The starting design is a 65-residue minibinder that lays two helices against its target, a DUF3572 family protein (the sequence shown may be just one domain).

Target: MQQDQAEALAVQALAFIASDPELLPRFLSLTGIEADQIRQAAREPGFLAGVLQFILAHEPTLIRFSEETQTDPALVSRALNALPFGDNRYEQSI

Starting binder: QAAAAFLLAFLLRQVIRMTQNYLRRPARGGRSDEEEIRRLLEILIDVLEEYLEEEERERRRRRRQ

Computed backbone of the complex, before any changes:
């Protein structure tokens, strides 16, 4: 998967999170992003990877995202691996 | 209150549709695609920032009653 396609999927995932009144606060809480920091956080190179990690960490959320956007759940994992800081460089494997 | 949430949901639907259209196009080197992705992200962040600021304002106004 190309990085541009992975970034587009991550933006779609962020929009999905933002439109859900329960997911958005949870995302901000887990990432530690405050309301006045969202613009600054979005400029960081790992921000989009963090969005996909949030989706992947909650299987029911991943299933909802995949149904609403007609996206194969396997593509979300592949997109994370295509983003900067997505694999966290030798996270568990080489 | 709920009015900001409705506006946010409407604008996000537009961003989601634009992103879905982008994902269905064949790759063409990524130049215009990268610009489109960045534009979508900026719009989403602008909407989120405004929504979150409005919610905080509403909470402060409703301290009493």
């Amino acid at each position: 998967m190309q990085q541009d396609q992975a970034e587009a999927l991550a933006v779609q995932a962020l929009a999905f999170i933002a439109s859900d009144p329960e997911l958005l606060p949870r995302f901000l809480s887990l990432t530690g992003i405050e309301a006045d920091q969202i613009r600054q956080a979005a400029r960081e190179p790992g921000f989009l990877a963090g969005v996909l990690q949030f989706i992947l960490a909650h299987e029911p959320t991943l299933i909802r995202f995949s149904e609403e956007t007609q996206t194969d759940p396997a593509l979300v994992s592949r997109a994370l691996n295509a983003l900067p800081f997505g694999d966290n460089r030798y996270e568990q494997s080489i | 209150q709920a009015a900001a949430a409705f506006l946010l949901a409407f604008l996000l639907r537009q961003v989601i549709r634009m992103t879905q259209n982008y994902l269905r196009r064949p790759a063409r080197g990524g130049r215009s695609d990268e610009e489109e992705i960045r534009r979508l992200l900026e719009i989403l962040i602008d909407v989120l920032e405004e929504y979150l600021e409005e919610e905080e304002r509403e909470r402060r106004r409703r301290r009493r009653q």

On the binder's first helix, Leu12, Ile16 and Leu23 rest against the target's Ala8, Gln12, Ala15 and Ala18. The second helix runs hydrophobic side chains along the target, while its Asp46 and Glu49 form salt bridges with target Arg39. All structures and binding effects here are computed, not measured. Each round edits the best design so far and is compared with it.

## Round 1

Binder Leu12 packs against target Ala18, and Tyr22 has no steady contact. Do Leu12→Ser and Tyr22→Trp do anything to binding?

Prediction: Yes, they strengthen it, and both are kept. Ser12 meets target Ala15 and Ser19, while Trp22 covers Asp4, Gln5 and Ala8. Binder Leu8, Val15 and Ile16 also gain contacts. The smaller serine may let the helix settle closer while the indole adds buried surface, but their shares cannot be separated.

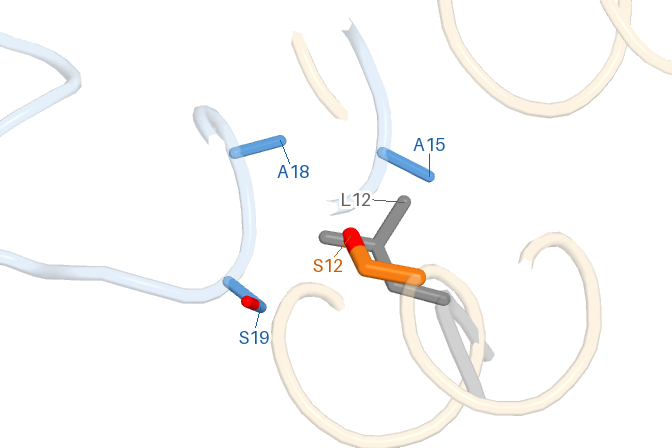
Leu12→Ser near target Ala15, Ala18 and Ser19, with the old side chain gray, the new one orange and target residues blue. Only one of the repeated predictions is pictured each time, with dashes for its possible hydrogen bonds; the text follows the consensus of the predictions, so the two can differ.

## Round 2

Binder Ala9 makes no lasting target contact. Does Ala9→Arg undermine what the design already does well?

Prediction: No, it builds on it, and Arg9 is carried forward. The arginine only grazes target Ser19, so contacts do not explain the gain.

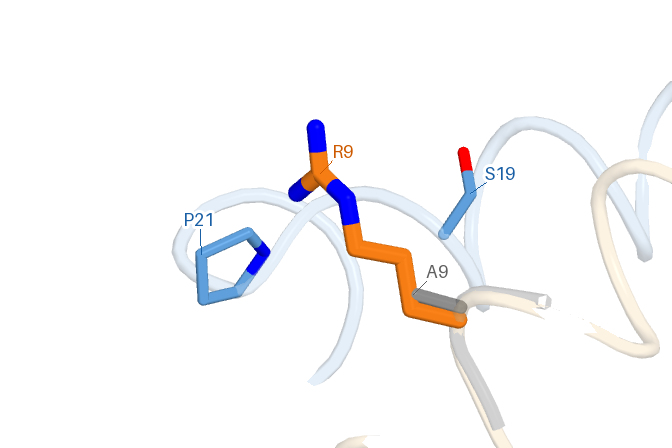
Ala9→Arg with target Ser19 and Pro21.

## Round 3

Binder Ser12 sits against target Ala15, Ala18 and Ser19, and Ile37 against Asp4, Glu7 and Ala8. How do Ser12→Ile and Ile37→Leu look for binding?

Prediction: Very poor; binding deteriorates sharply, and both are dropped. The binder cannot be placed reliably on the target, and either edit could be responsible.

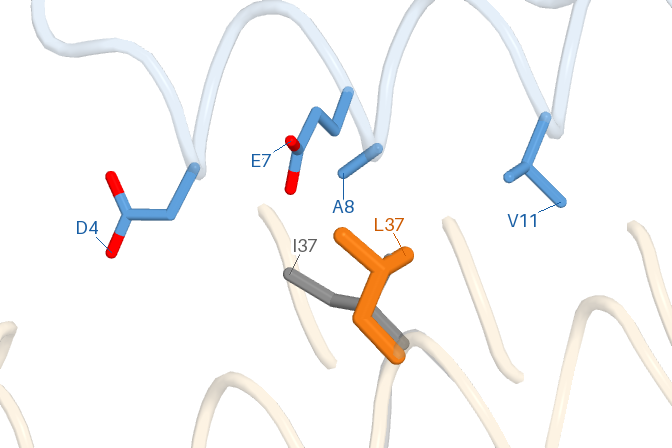
Ile37→Leu with target Asp4, Glu7, Ala8 and Val11.

## Round 4

Neither Pro26 nor Glu34 of the binder touches the target consistently. Tighter or looser binding after Pro26→Ala and Glu34→Arg?

Prediction: Tighter, and both are kept. Ala26 reaches target Gln5. Arg34 forms a salt bridge with target Glu7 and packs against Asp4, which binder Ile37 releases. A positive charge plausibly suits this acidic patch, and removing proline may ease the helix, though neither edit is tested alone.

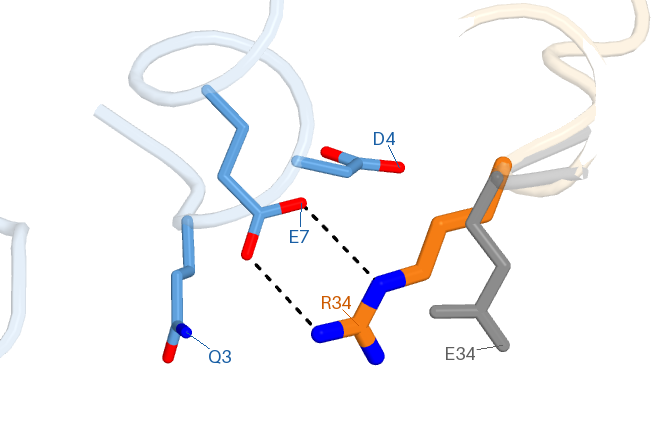
Glu34→Arg with target Gln3, Asp4 and Glu7.

## Round 5

Binder Ser12 contacts target Ala15, Ala18 and Ser19, while Arg13 has no regular partner. Say we introduce Ser12→Ile and Arg13→Lys. Gain, loss, or no real change?

Prediction: A large loss, so neither stays. Ile12 keeps serine's partners and Lys13 finds none. However, binder Leu8 loses target Ala18, Ile16 loses Phe16, and Thr19 loses its hydrogen bond to Gln12, suggesting a displaced helix.

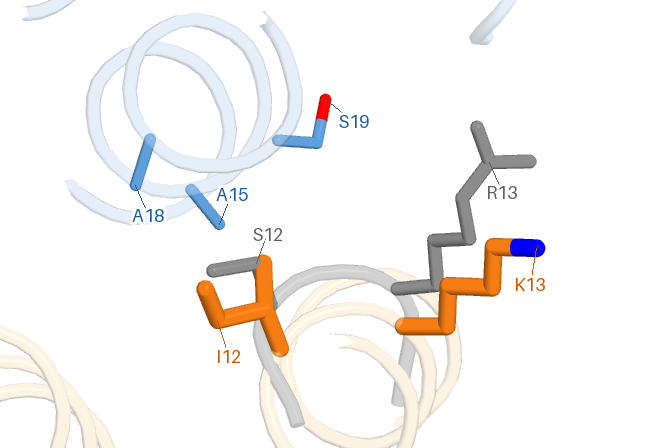
Ser12→Ile and Arg13→Lys with target Ala15, Ala18 and Ser19.

## Round 6

Binder Ser12 faces the same three target residues. Does Ser12→Ile alone leave the target more firmly bound?

Prediction: No, far less firmly, and serine stays. Ile12 touches all three, but binder Leu8 and Ile16 again lose target Ala18 and Phe16. Isoleucine branches right beside the backbone and probably props the helices apart.

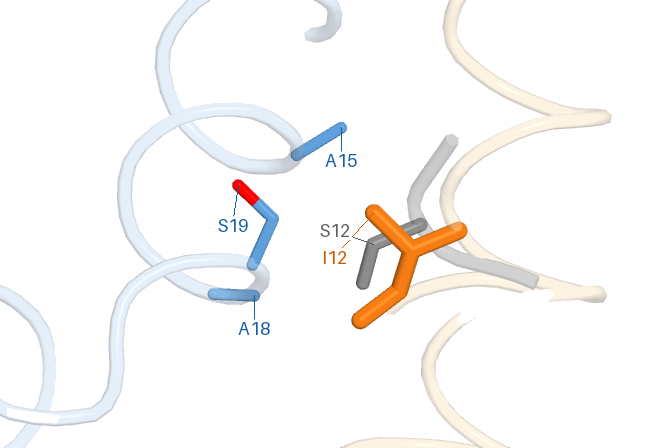
Ser12→Ile with target Ala15, Ala18 and Ser19.

## Round 7

Binder Glu49 packs against target Ile38 and Arg39, forming a salt bridge with the latter. Does Glu49→Asp affect binding at all?

Prediction: Not really; it is neutral and is not adopted. Asp49 retains the bridge and the Ile38 contact, so a shorter side chain apparently suffices.

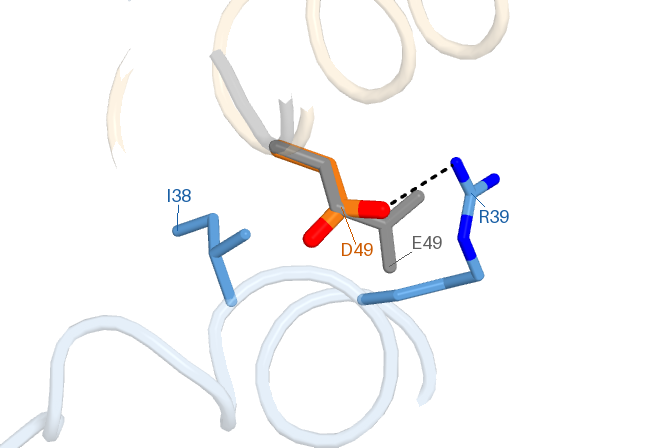
Glu49→Asp with target Ile38 and Arg39.

## Round 8

Binder Leu23 nestles against target Gln5, Ala8 and Leu9, and Glu49 pairs with Arg39. Do Leu23→Tyr and Glu49→Asp undermine the best design so far?

Prediction: Yes, severely, and both are discarded. Tyr23 adds hydrogen bonds to the backbone of target Gln5 and Leu9, but binder Thr19 loses Val11 and Ala26 loses Gln5. Since Asp49 alone is neutral, suspicion falls on the bulky ring.

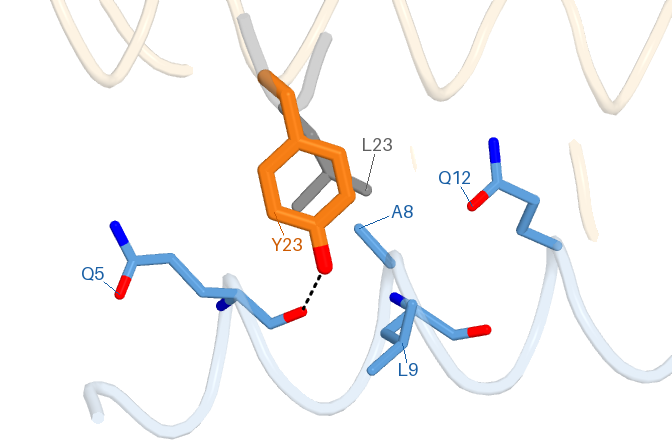
Leu23→Tyr with target Gln5, Ala8, Leu9 and Gln12.

## Round 9

Binder Glu49 lies against target Ile38 and offers its charge to Arg39. How does Glu49→His look?

Prediction: Unremarkable, with binding unchanged; glutamate stays. His49 packs against both residues without a salt bridge. That bridge seems dispensable, perhaps because binder Glu42 and Asp46 also pair with Arg39.

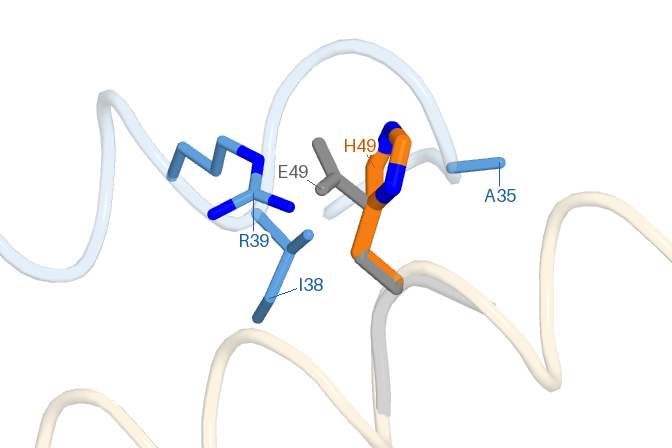
Glu49→His with target Ala35, Ile38 and Arg39.

## Round 10

Binder Ser12 meets target Ala15, Ala18 and Ser19. Thr19 touches target Val11 and hydrogen-bonds to Gln12. Tighter or looser after Ser12→Ile and Thr19→Ala?

Prediction: Much looser, and neither is kept. Ala19 only packs against Gln12. Ile12 retains its partners, but binder Leu8 again loses target Ala18, echoing the apparent crowding from isoleucine alone.

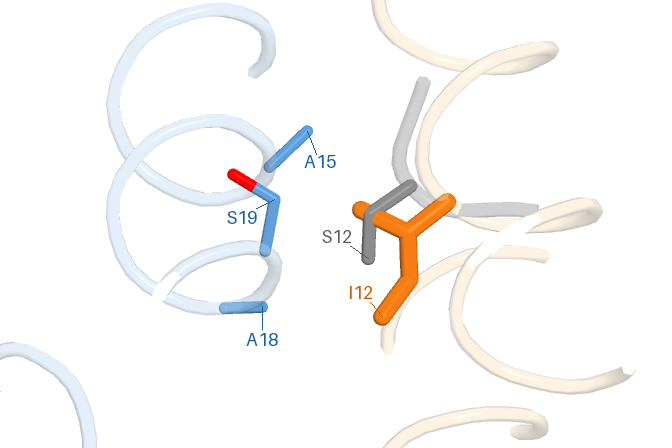
Ser12→Ile with target Ala15, Ala18 and Ser19.

## Round 11

Binder Thr19 contacts target Val11 and Gln12, and Gln20 hydrogen-bonds to the backbone of target Thr69. With Thr19→Ala and Gln20→Arg, is there gain, loss, or no real change?

Prediction: No real change, so both are set aside. Ala19 still touches Gln12, while Arg20 merely brushes Gln12, Thr69 and Gln70. Both hydrogen bonds disappear, perhaps cheaply because water can replace them.

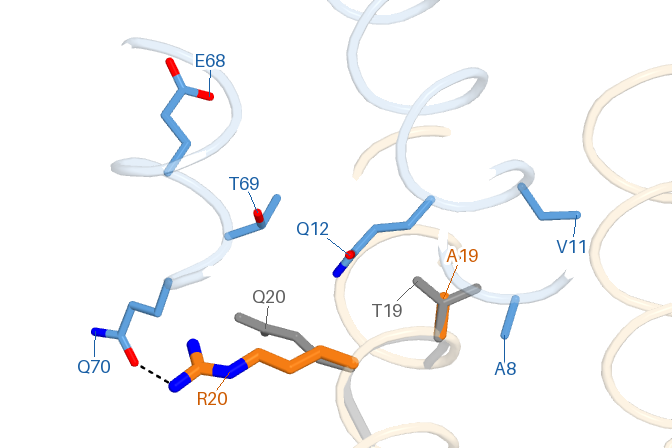
Thr19→Ala and Gln20→Arg with target Val11, Gln12, Thr69 and Gln70.

## Round 12

Binder Thr19 leans on target Val11 and hydrogen-bonds to Gln12. Does Thr19→Ala by itself give a firmer hold?

Prediction: No, just as firm; threonine remains. Ala19 keeps only its packing against Gln12, so the hydroxyl appears optional. This also points to Ile12 as the cause of the loss in round 10.

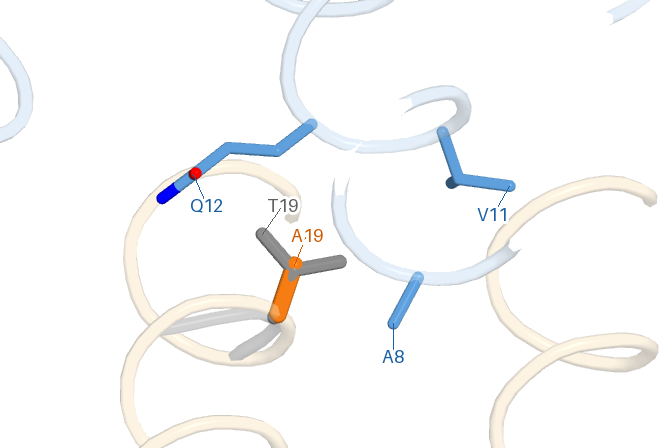
Thr19→Ala with target Ala8, Val11 and Gln12.

## Round 13

Binder Ile16 packs against target Gln12, Ala15 and Phe16, its backbone hydrogen-bonding to Gln12. Leu23 touches target Gln5, Ala8 and Leu9. Do Ile16→Gln and Leu23→Tyr do anything to binding?

Prediction: Yes, they weaken it greatly and are dropped. Gln16 retains only Ala15, and Tyr23 only Gln5. Polar glutamine may suit the surface around Phe16 poorly, but the tyrosine could account for the loss.

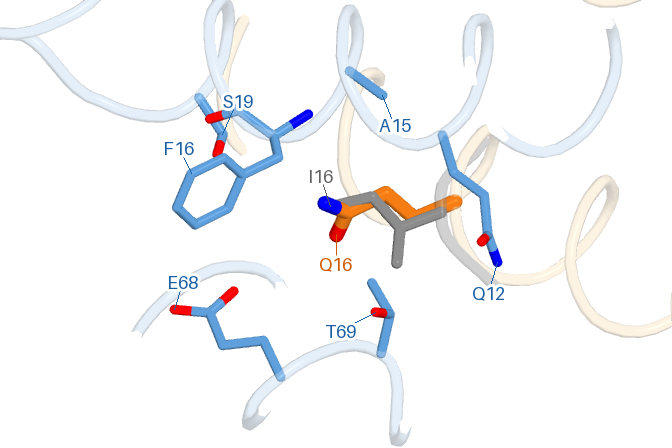
Ile16→Gln with target Gln12, Ala15 and Phe16.

## Round 14

Binder Arg13 lacks a stable contact, while Leu23 rests on target Gln5, Ala8 and Leu9. Do Arg13→Lys and Leu23→Tyr undermine the existing fit?

Prediction: Yes, badly, and neither is retained. Lys13 skims target Ser19. Tyr23 keeps leucine's partners and hydrogen-bonds to the backbone of Gln5 and Leu9. These contacts do not explain the decline, though tyrosine is again present.

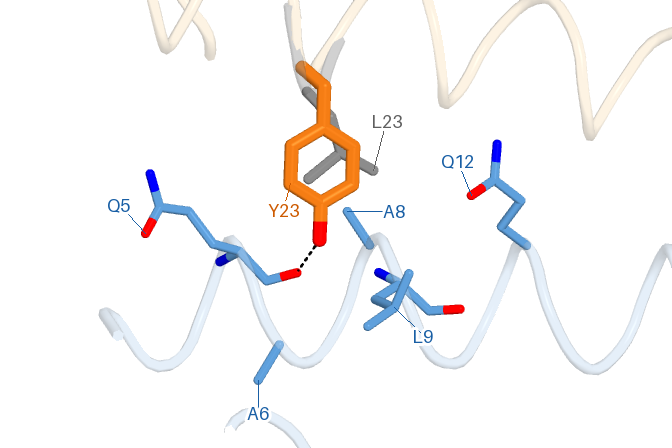
Leu23→Tyr with target Gln5, Ala8, Leu9 and Gln12.

## Round 15

Binder Leu23 fits against target Gln5, Ala8 and Leu9. How does Leu23→Tyr look on its own?

Prediction: Very poor; binding falls steeply, and leucine stays. Tyr23 keeps those partners and hydrogen-bonds to Gln5's backbone, while binder Ala26 loses Gln5. Tyrosine alone is enough to do the damage, probably because its long, rigid ring fits this spot poorly.

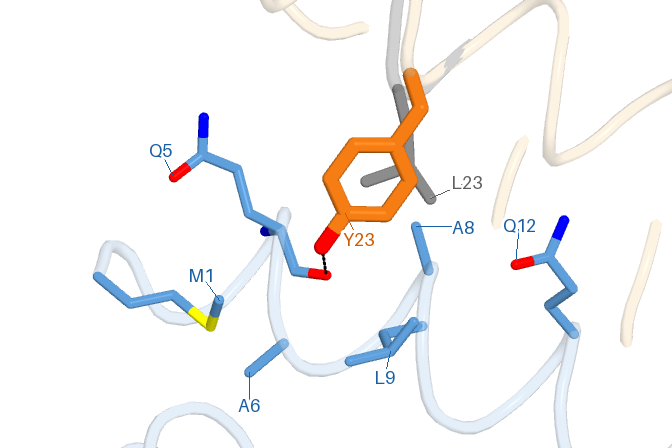
Leu23→Tyr with target Gln5, Ala6, Ala8 and Leu9.

## Round 16

Binder Gln20 hydrogen-bonds to target Thr69's backbone, and Tyr51 packs against target Leu24. Tighter or looser after Gln20→Arg and Tyr51→His?

Prediction: Neither, really, and they are not adopted. Arg20 lightly touches target Gln12, Glu68 and Thr69, and His51 scarcely reaches Leu24. Both original contacts seem peripheral.

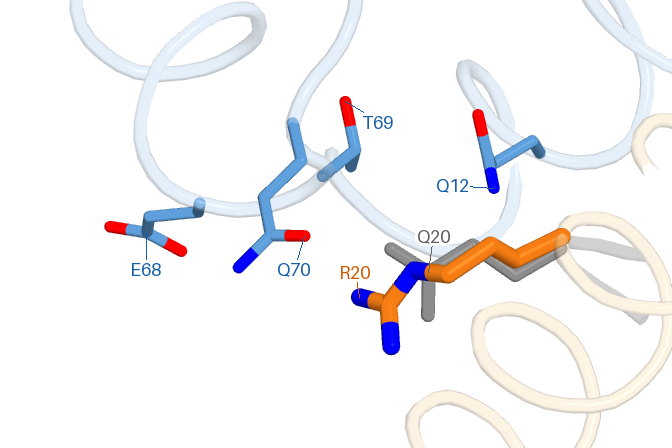
Gln20→Arg with target Gln12, Glu68, Thr69 and Gln70.

## Round 17

Binder Ile45 packs against target Arg39 and Ala42, and Leu52 against Leu28, Ala35 and Ile38. Suppose we make Ile45→Asp and Leu52→Phe. Gain, loss, or no real change?

Prediction: A large loss, and both are discarded. No dependable bound arrangement emerges. Burying aspartate's charge may be costly, or phenylalanine may crowd its site; the two cannot be disentangled.

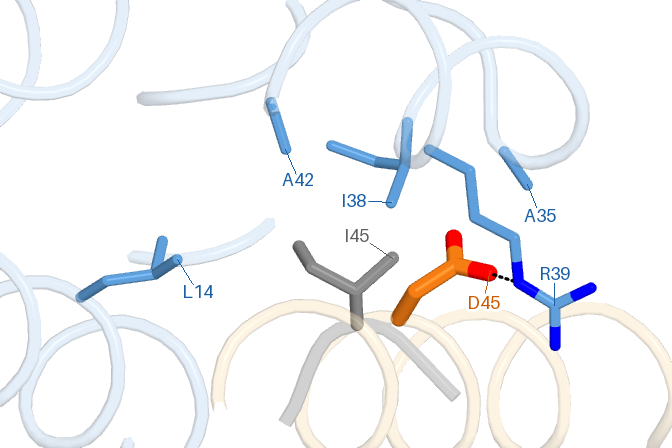
Ile45→Asp with target Leu14, Ile38, Arg39 and Ala42.

## Round 18

Binder Gln20 bonds to target Thr69's backbone, and Ala26 touches target Gln5. Do Gln20→Thr and Ala26→Gln leave the target more firmly held?

Prediction: No, about as firmly, so neither is kept. Thr20 hydrogen-bonds to target Gln12 instead, and Gln26 adds a bond to Gln2 while still touching Gln5. Such bonds probably gain little over bonds to water.

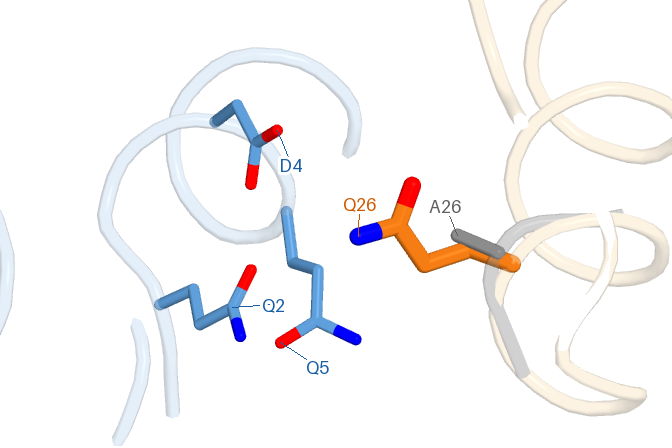
Ala26→Gln with target Gln2, Asp4 and Gln5.

## Round 19

Binder Ile45 rests against target Arg39 and Ala42. Does Ile45→Val make any difference to binding?

Prediction: Not really, and isoleucine stays. Val45 keeps Arg39 but loses Ala42, suggesting that a slightly smaller hydrophobic side chain serves equally well.

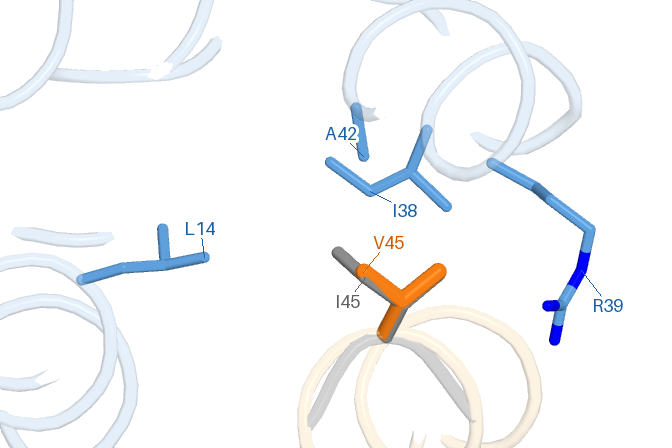
Ile45→Val with target Leu14, Ile38, Arg39 and Ala42.

## What the target wants

The best design overall comes from round 4 and carries Ala9→Arg, Leu12→Ser, Tyr22→Trp, Pro26→Ala and Glu34→Arg. It is predicted to bind far better than the start, with a confidently modelled interface.

Final binder: QAAAAFLLRFLSRQVIRMTQNWLRRAARGGRSDREEIRRLLEILIDVLEEYLEEEERERRRRRRQ

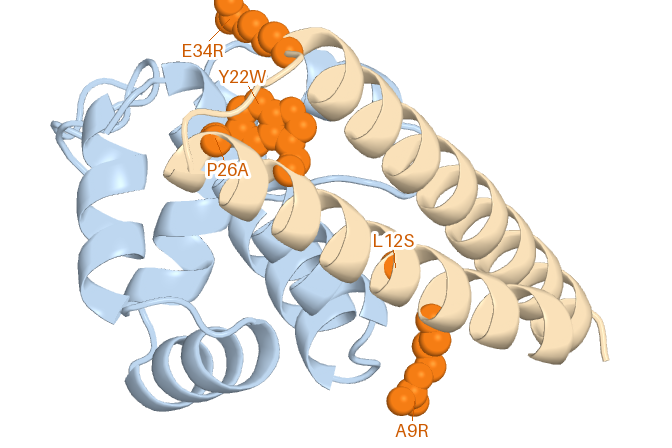
The final complex, with the target pale blue, the binder pale orange and side chains that differ from the start as orange spheres.

On the binder's first helix, the predictions favor small Ser12 opposite target Ala15, Ala18 and Ser19, and aliphatic Leu23 against Gln5, Ala8 and Leu9. Ile16 packs between these sites, and Trp22 supplies a broad aromatic face, although neither is tested separately. Arg9 helps for reasons the contacts leave unclear.

On the second helix, the modelled interface rests on hydrophobic Ile37, Leu41, Leu44, Ile45, Leu48 and Leu52, with valine tolerated at 45. Arg34, favored together with Ala26, complements target Asp4 and Glu7, while acidic binder residues surround target Arg39. Binder positions 19, 20, 26, 49 and 51 accept some substitution with little predicted effect.

The predictions argue most clearly against isoleucine at 12 and tyrosine at 23, and also against combining Asp45 with Phe52. Overall, they favor side chains that let the helices sit close over added bulk or extra hydrogen bonds.